# Varying a minibinder against a DsrE family protein

The target is a DsrE family protein from Chromobacteriaceae.

Target sequence: MQTVLITLNASPYGDERALSALRLTLTLAQQAERCRVRLFLLSDAVVTALKNQKTAQAPTLGEMLTEAMELGAEARVCRTCADARGIHEDLLLAGVKIGTMPELAEWTLSADKTLSF

Starting binder sequence: DAERYARLQKRTSKQLRIWRAVRQEDLAESLRLMAAEPPGSQEYLDLLSIAKDDFWVIKSIERVLRRNAQ

Predicted starting complex, target first:
Amino acid sequence: MQTVLITLNASPYGDERALSALRLTLTLAQQAERCRVRLFLLSDAVVTALKNQKTAQAPTLGEMLTEAMELGAEARVCRTCADARGIHEDLLLAGVKIGTMPELAEWTLSADKTLSF
Amino acid sequence: DAERYARLQKRTSKQLRIWRAVRQEDLAESLRLMAAEPPGSQEYLDLLSIAKDDFWVIKSIERVLRRNAQ
Repeated sequence: MQTVLITLNASPYGDERALSALRLTLTLAQQAERCRVRLFLLSDAVVTALKNQKTAQAPTLGEMLTEAMELGAEARVCRTCADARGIHEDLLLAGVKIGTMPELAEWTLSADKTLSF
Repeated sequence: DAERYARLQKRTSKQLRIWRAVRQEDLAESLRLMAAEPPGSQEYLDLLSIAKDDFWVIKSIERVLRRNAQ
């Protein structure tokens, strides 16, 4: 079993990199016997994890993230990035936790593969 | 948390055992990282919250596995 770390920095609005990161996260989560996937949201990407965002297309990024977590993916929002944007944990999708730099450092050092979006 | 527990009930016992093993590793990691931070720091509190969630997930999985064995 491999650990895959995905860091997402790009905004979910005006940039398709968040869509790409979530598509990969979900596809990897569907292969729980082969890997575990960890998603760490930084900078403007933290907005991806906010509840109640409505977009014209289905599935939304939030729905993709929720499904990935249902399949065992772990998701974090950077504490400093959330605070800078006024985002409290209560505003995040169920299952998303606020994470810290010590945790991201550990996730980075322990990952078998790291991808950044 | 009722929604999250209901979602666990949809998974097979095989999937739940895999997930439990992963979350046991996560709990140990969270506790180790937490112990390296000053008590009461934001990092400590965030890691504590993460560890509490890991523990809740593990216990919830164990409850589902016991019910599945009945």

No experiment stands behind the structures or binding outcomes described here; all are computed predictions.

## Trial 1: E43N

It would seem that E43N leaves predicted affinity for the target higher. In the binder's third helix, E43 rests against target T100 and P102, and N43 keeps those contacts. Asparagine is shorter and uncharged, which may suit a spot where glutamate has no salt-bridge partner, though the contacts alone do not explain the gain. The E43N variant becomes the working design.

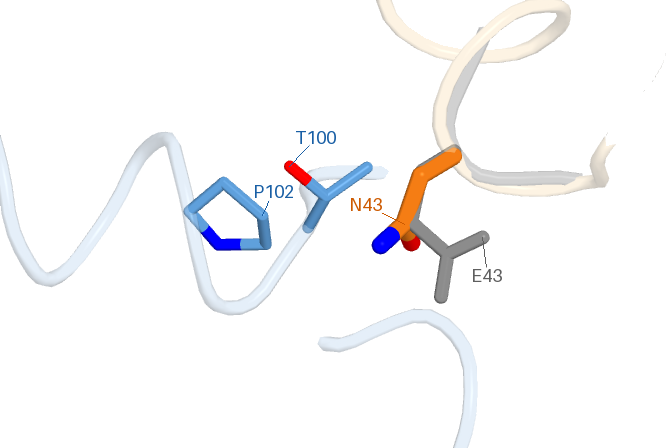
E43N beside target T100 and P102, with the old side chain in gray, the new one in orange and target residues in blue. Only one of the repeated predictions is pictured each time, with dashes for its possible hydrogen bonds; a bond that most other predictions lack is treated as absent in the text.

## Trial 2: L8M+D26S

L8M+D26S makes predicted binding much weaker. Binder L8, in helix 1, has no lasting contact with the target, whereas D26, in helix 2, forms salt bridges with target R36 and R38 while lying near the acidic E74. The variant cannot be placed reliably on the target. Serine's lack of charge is a plausible cause, but this pair does not separate the changes.

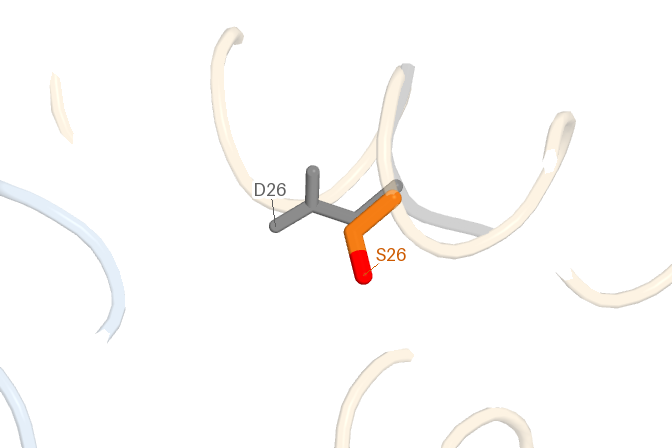
D26S, with the old binder overlaid on the new pose and no target residue near enough to draw.

## Trial 3: R23Y+D26M

With R23Y+D26M in place, the binder is predicted to fall far short of the working design. In helix 2, binder R23 only grazes target E74. Tyrosine removes its positive charge, while methionine removes the carboxylate that D26 offers to target R36 and R38. No dependable binding mode emerges, and either change could contribute.

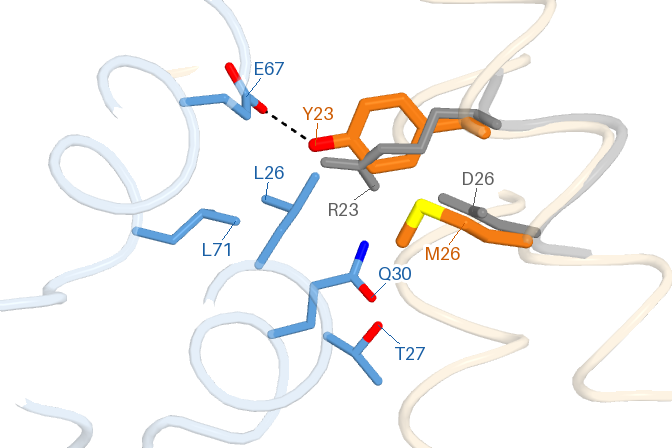
R23Y+D26M with target L26, T27, Q30, E67 and L71, the old binder overlaid on the new pose.

## Trial 4: E29R

It seems from the prediction that the E29R variant binds less strongly than the working design. Binder E29, in helix 2, forms a salt bridge with target R38 and a hydrogen bond with W107, but lies against the like-charged E106. Arginine reverses the arrangement, pairing with E106 and bringing positive charge near R38. The hydrogen bond disappears, and binder I18 loses contact with target E33. In this setting the exchange apparently costs more than it returns, and it is not kept.

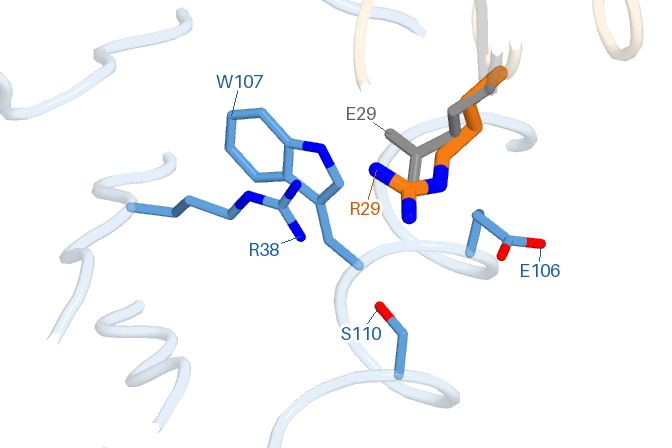
E29R with target R38, E106, W107 and S110.

## Trial 5: R11K+L47K

On this prediction, R11K+L47K would make binding far weaker. Binder R11, in a loop, donates a hydrogen bond to the backbone of target E70, and binder L47, in helix 3, brushes target T100 and E103. Lysine keeps the charge at 11 with less reach, and puts a charge in place of a hydrophobic group at 47. The variant's placement is uncertain, and neither change can be singled out.

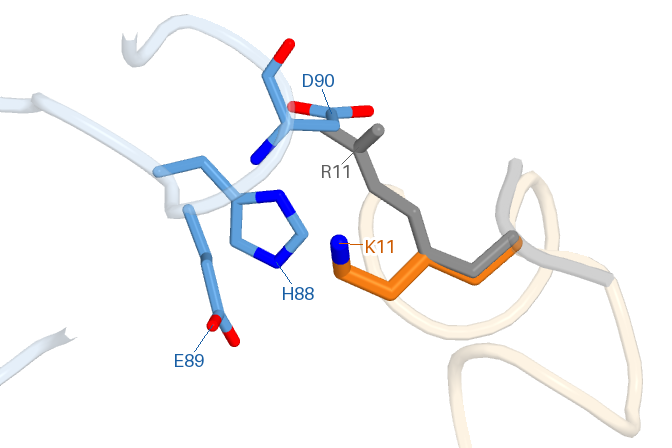
R11K with target H88, E89 and D90, the old binder overlaid on the new pose.

## Trial 6: R11W

Consider R11W, which is predicted to worsen binding greatly. The binder no longer has a well-defined position on the target. Tryptophan is rigid and neutral, so it probably cannot reproduce the hydrogen bond to the target E70 backbone or complement that acidic neighborhood as a long, flexible arginine does.

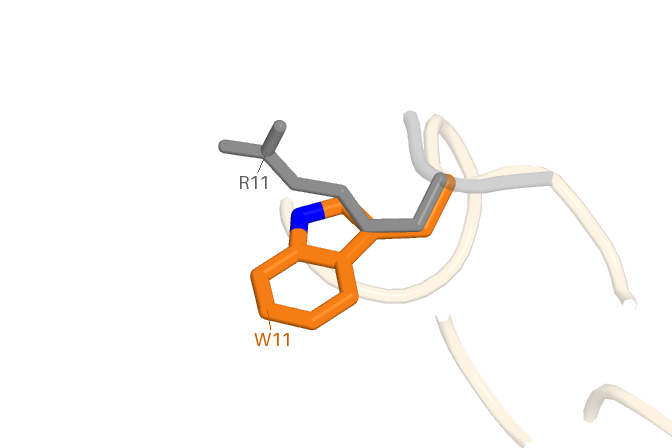
R11W, with the old binder overlaid on the new pose and no target residue within drawing range.

## Trial 7: R32K+I50W

It would seem that R32K+I50W leaves computed affinity much lower. Binder R32, in helix 2, forms a salt bridge with target E106, while I50, in helix 3, nestles against target R76 and K97. The variant yields no trustworthy complex. Tryptophan may crowd those long target side chains, or lysine may pair less well with E106; the trial cannot distinguish these explanations.

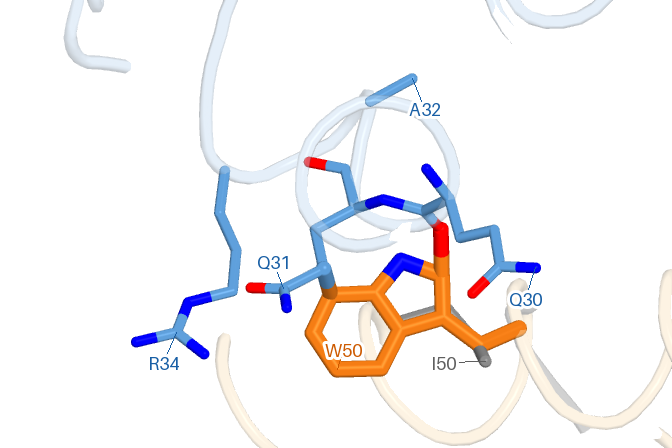
I50W with target Q30, Q31, A32 and R34, the old binder overlaid on the new pose.

## Trial 8: R7H+L33V

R7H+L33V makes modelled binding far weaker. Binder R7, in helix 1, lies against target E70, and L33, in helix 2, against target E103 and E106. Neither shorter replacement holds a contact, suggesting that reach matters at one or both sites. The binder also shifts, parting its K14 and I18 from target E33 and its E29 from target R38.

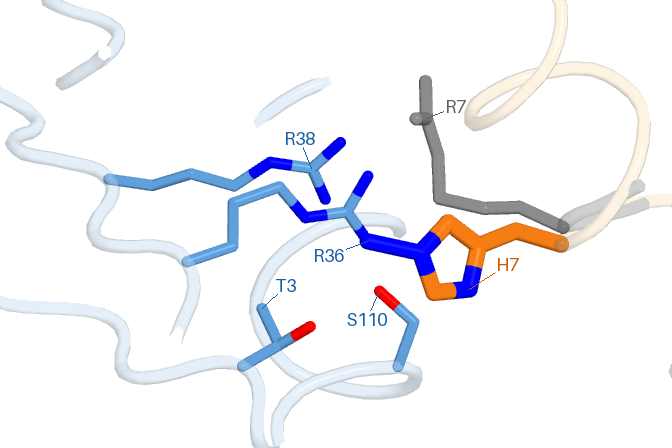
R7H with target T3, R36, R38 and S110, the old binder overlaid on the new pose.

## Trial 9: L47Q

With L47Q in place, the binder is expected to underperform the working design by a wide margin. Binder L47 only skims target T100 and E103, yet with glutamine that contact fades and the whole binder moves. Its V22 leaves target R36, and its R32 and L33 leave target E106. So light a contact hardly explains the loss; leucine may instead help hold the binder's helices together.

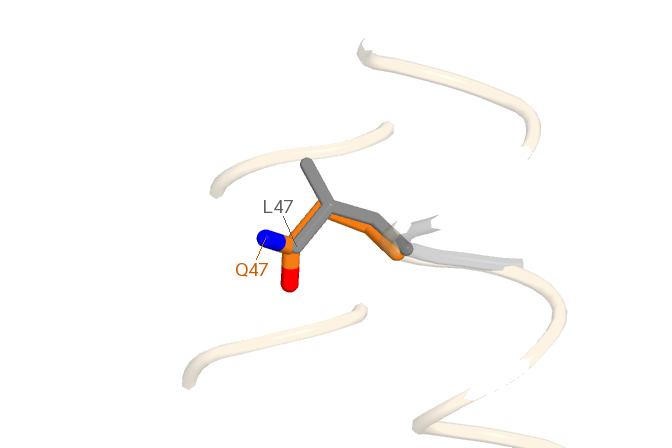
L47Q, with the old binder overlaid on the new pose and no target residue close enough to show.

## Trial 10: W19F+D26S

It seems that the W19F+D26S variant binds far less strongly than the working design, as modelled. Binder W19, in helix 2, covers target L71 and G72. Phenylalanine offers a smaller ring, while serine at 26 removes the charge facing target R36 and R38. No clear binding arrangement results, and the effect of W19F itself remains unknown.

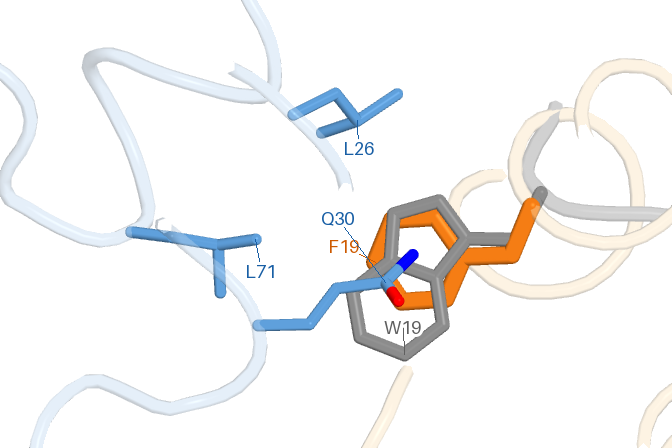
W19F with target L26, Q30 and L71, the old binder overlaid on the new pose.

## Trial 11: V22W+D46Y

On this prediction, V22W+D46Y would weaken binding sharply. Binder V22, in helix 2, sits against target R36, while D46, in helix 3, forms a salt bridge with target R79 and touches T100. Both become bulky aromatics, and the binder finds no convincing placement. Crowding, the lost negative charge or both could be responsible.

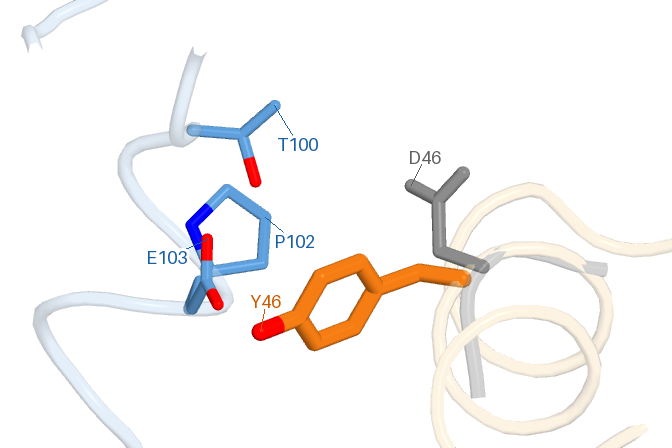
D46Y with target T100, P102 and E103, the old binder overlaid on the new pose.

## Trial 12: V22W+D46E

Consider V22W+D46E, which greatly worsens predicted binding. Binder E46 preserves the salt bridge with target R79 and the contact with T100, and W22 spreads beyond target R36 to M1, A32 and G72. Elsewhere, binder W19 gains contact with target E70, but binder R23 approaches the like-charged target R36, I18 loses target E33, and N43 loses target T100.

One or both larger side chains may be accommodated at their neighbors' expense. Touching more of the target at one position need not improve the interface as a whole.

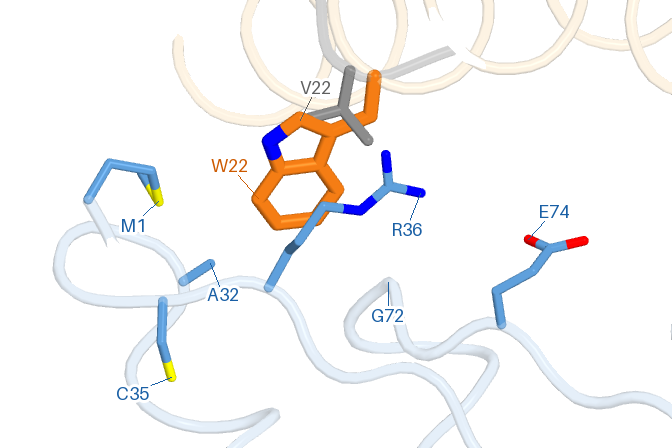
V22W with target M1, A32, C35, R36, G72 and E74.

## Trial 13: K14L+I18V

It would seem that K14L+I18V leaves predicted affinity far lower. These binder residues lie a turn apart in helix 2 and both engage target E33, K14 through a salt bridge and I18 through packing. Leucine removes the charge and valine trims the packing surface. A looser hold on E33 may be why the variant's position is unresolved, though neither change is tested alone.

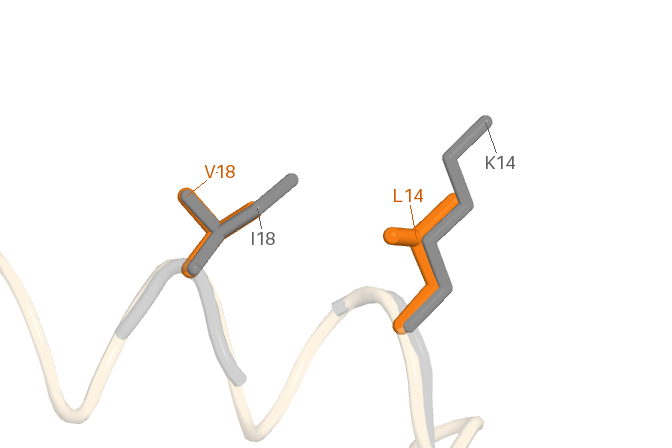
K14L+I18V, with the old binder overlaid on the new pose and no target residue near enough to draw.

## Trial 14: E25F+L47V

E25F+L47V makes computed binding much weaker. Binder E25, in helix 2, has only a glancing contact with target R36, as L47 does with target T100 and E103. These contacts do little to explain why no reliable complex appears. An exposed phenylalanine, or valine's poorer fit in a helix, might disturb the binder itself.

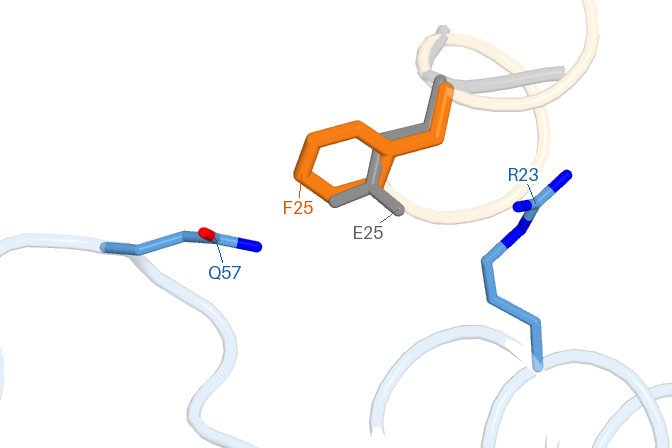
E25F with target R23 and Q57, the old binder overlaid on the new pose.

## Trial 15: D26E+E29M

With D26E+E29M in place, the binder is predicted to do far worse than the working design. Binder D26 pairs with target R36 and R38, and binder E29 also pairs with R38. Lengthening one acid and replacing the other with a nonpolar residue plausibly spoils the match to this basic patch. The resulting pose is too uncertain to interpret.

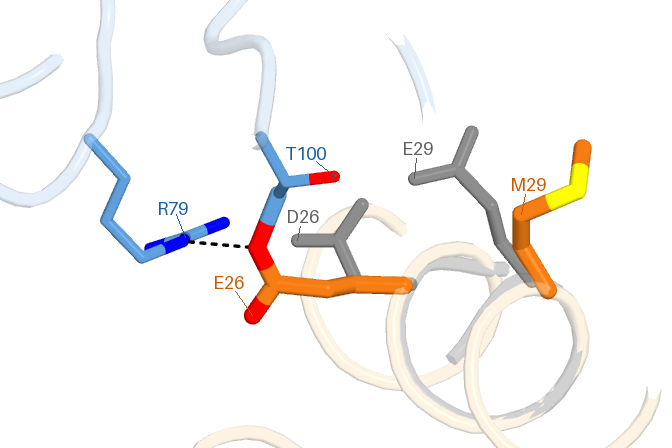
D26E+E29M with target R79 and T100, the old binder overlaid on the new pose.

## Trial 16: D26S+N43D

It seems from the modelling that the D26S+N43D variant binds much less strongly than the working design. The binder loses an acid facing target R36 and R38 and gains one at the position that meets target T100 and P102, neither of which offers a positive charge. It has no settled placement, so the added acid evidently does not make up for the missing one.

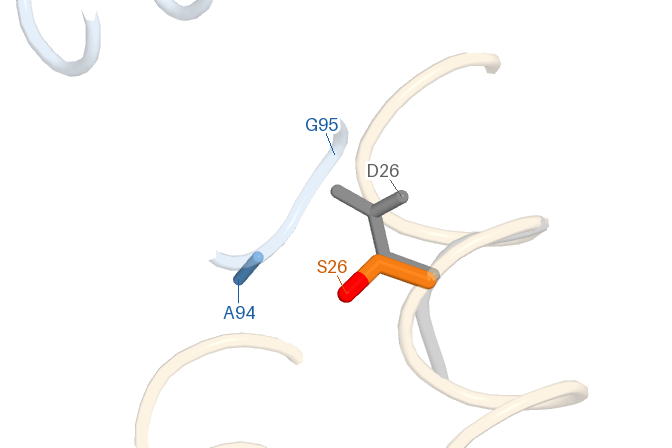
D26S with target A94 and G95, the old binder overlaid on the new pose.

## Trial 17: D26S

On this prediction, D26S alone would make binding far weaker. A short, neutral serine cannot form the salt bridges with target R36 and R38, and again the binder cannot be positioned with confidence. This change could by itself account for the losses in trials 2, 10 and 16, which therefore say little about L8M, W19F or N43D.

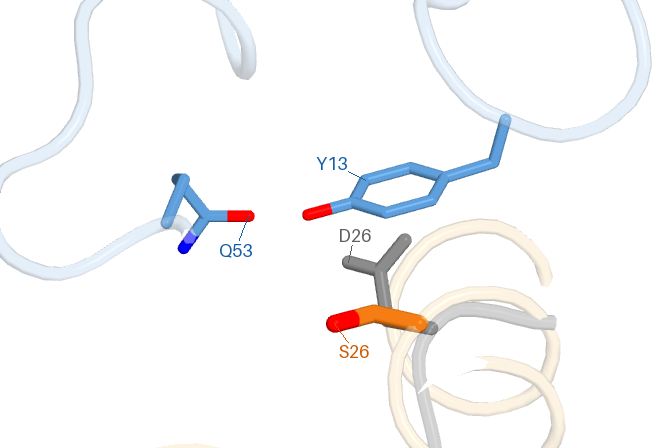
D26S with target Y13 and Q53, the old binder overlaid on the new pose.

## Trial 18: D26E

Consider D26E, which is expected to worsen binding severely. Glutamate keeps the charge, yet binder E26 holds no stable contact with target R36, R38 or any other target residue. The salt bridges from binder K14 to target E33 and from binder R32 to target E106 also vanish. Position 26 appears to need aspartate's length as well as its charge. The working design still carries only E43N.

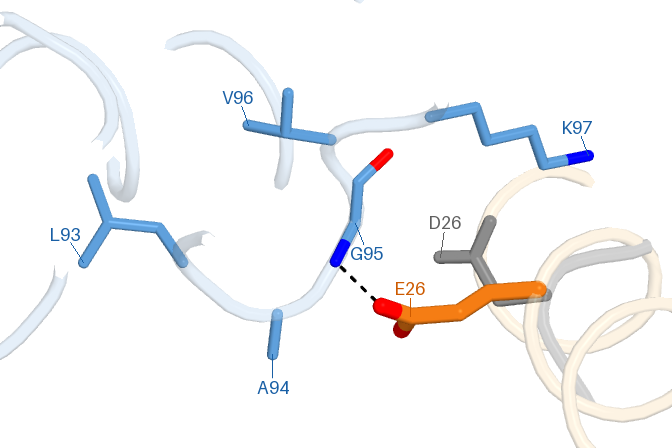
D26E with target L93, A94, G95, V96 and K97, the old binder overlaid on the new pose.

## Trial 19: L8M+E29R

It would seem that L8M+E29R leaves predicted affinity higher. Binder M8, like the leucine it replaces, makes no persistent target contact. Binder R29 gives up glutamate's salt bridge with target R38 and hydrogen bond with W107. It stays near the like-charged R38, but now pairs with target E74 and lies against E106 and W107.

Elsewhere, binder R4 gains contact with target A94, and binder R11 gains a salt bridge with target E67 and packing against E70. Binder I18 leaves target E33, and W19 leaves target L71 and G72.

E29R alone lowers predicted affinity in trial 4, where the arginine pairs with target E106 instead. M8 may adjust the binder's internal packing so that R29 and the region around helix 1 sit more favorably, but no direct contact shows this. Both changes enter the working design together.

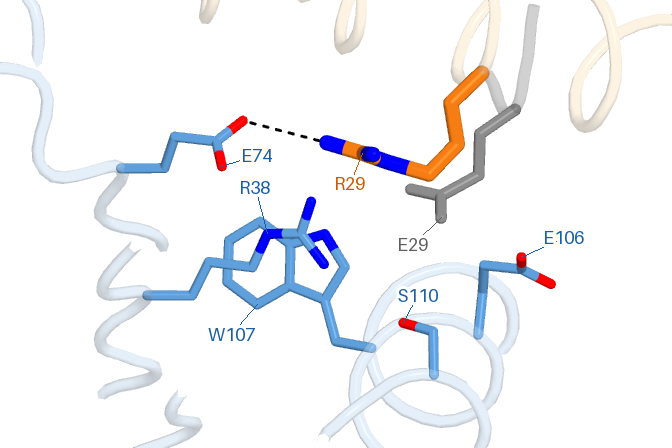
E29R with target R38, E74, E106, W107 and S110.

## The design with L8M+E29R+E43N

The best design overall carries L8M+E29R+E43N. It is predicted to bind far better than the start, and its interface is modelled with confidence.

Its sequence: DAERYARMQKRTSKQLRIWRAVRQEDLARSLRLMAAEPPGSQNYLDLLSIAKDDFWVIKSIERVLRRNAQ

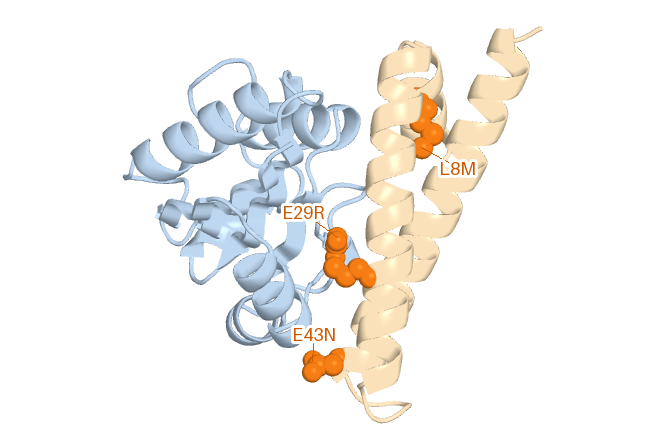
The whole complex, with the target in pale blue, the binder in pale orange and the L8M+E29R+E43N side chains as orange spheres.

## What this target wants from a binder

The predictions favor charges placed precisely across a largely polar surface. On binder helix 2, K14 pairs with target E33, E25 with target R36, and R32 with target E106. Aspartate is strongly favored at binder position 26, where it pairs with target R36 and R38 in the earlier designs and with R76 in the best one. Arginine at 29, reaching target E74, is favored only alongside methionine at 8.

Toward the binder's N terminus, R7 and R11 pair with target E70, R11 also reaches E67, and R4 rests on target A94 and G95. On helix 3, the favored arrangement has an acid at 46 for target R79, a neutral asparagine at 43 against target T100 and P102, and S49, I50 and D53 around target K97. Moderately sized hydrophobic residues remain at binder positions 18, 22, 33 and 50, although these are varied only in paired changes. Leucine is favored at 47 despite its slight contact.

The predictions most clearly disfavor neutralizing or lengthening binder D26, replacing R11 with tryptophan, and making L47 polar. Less directly, they argue against large aromatics at 22, 46 and 50, and against shortening the side chains that reach the target's glutamates.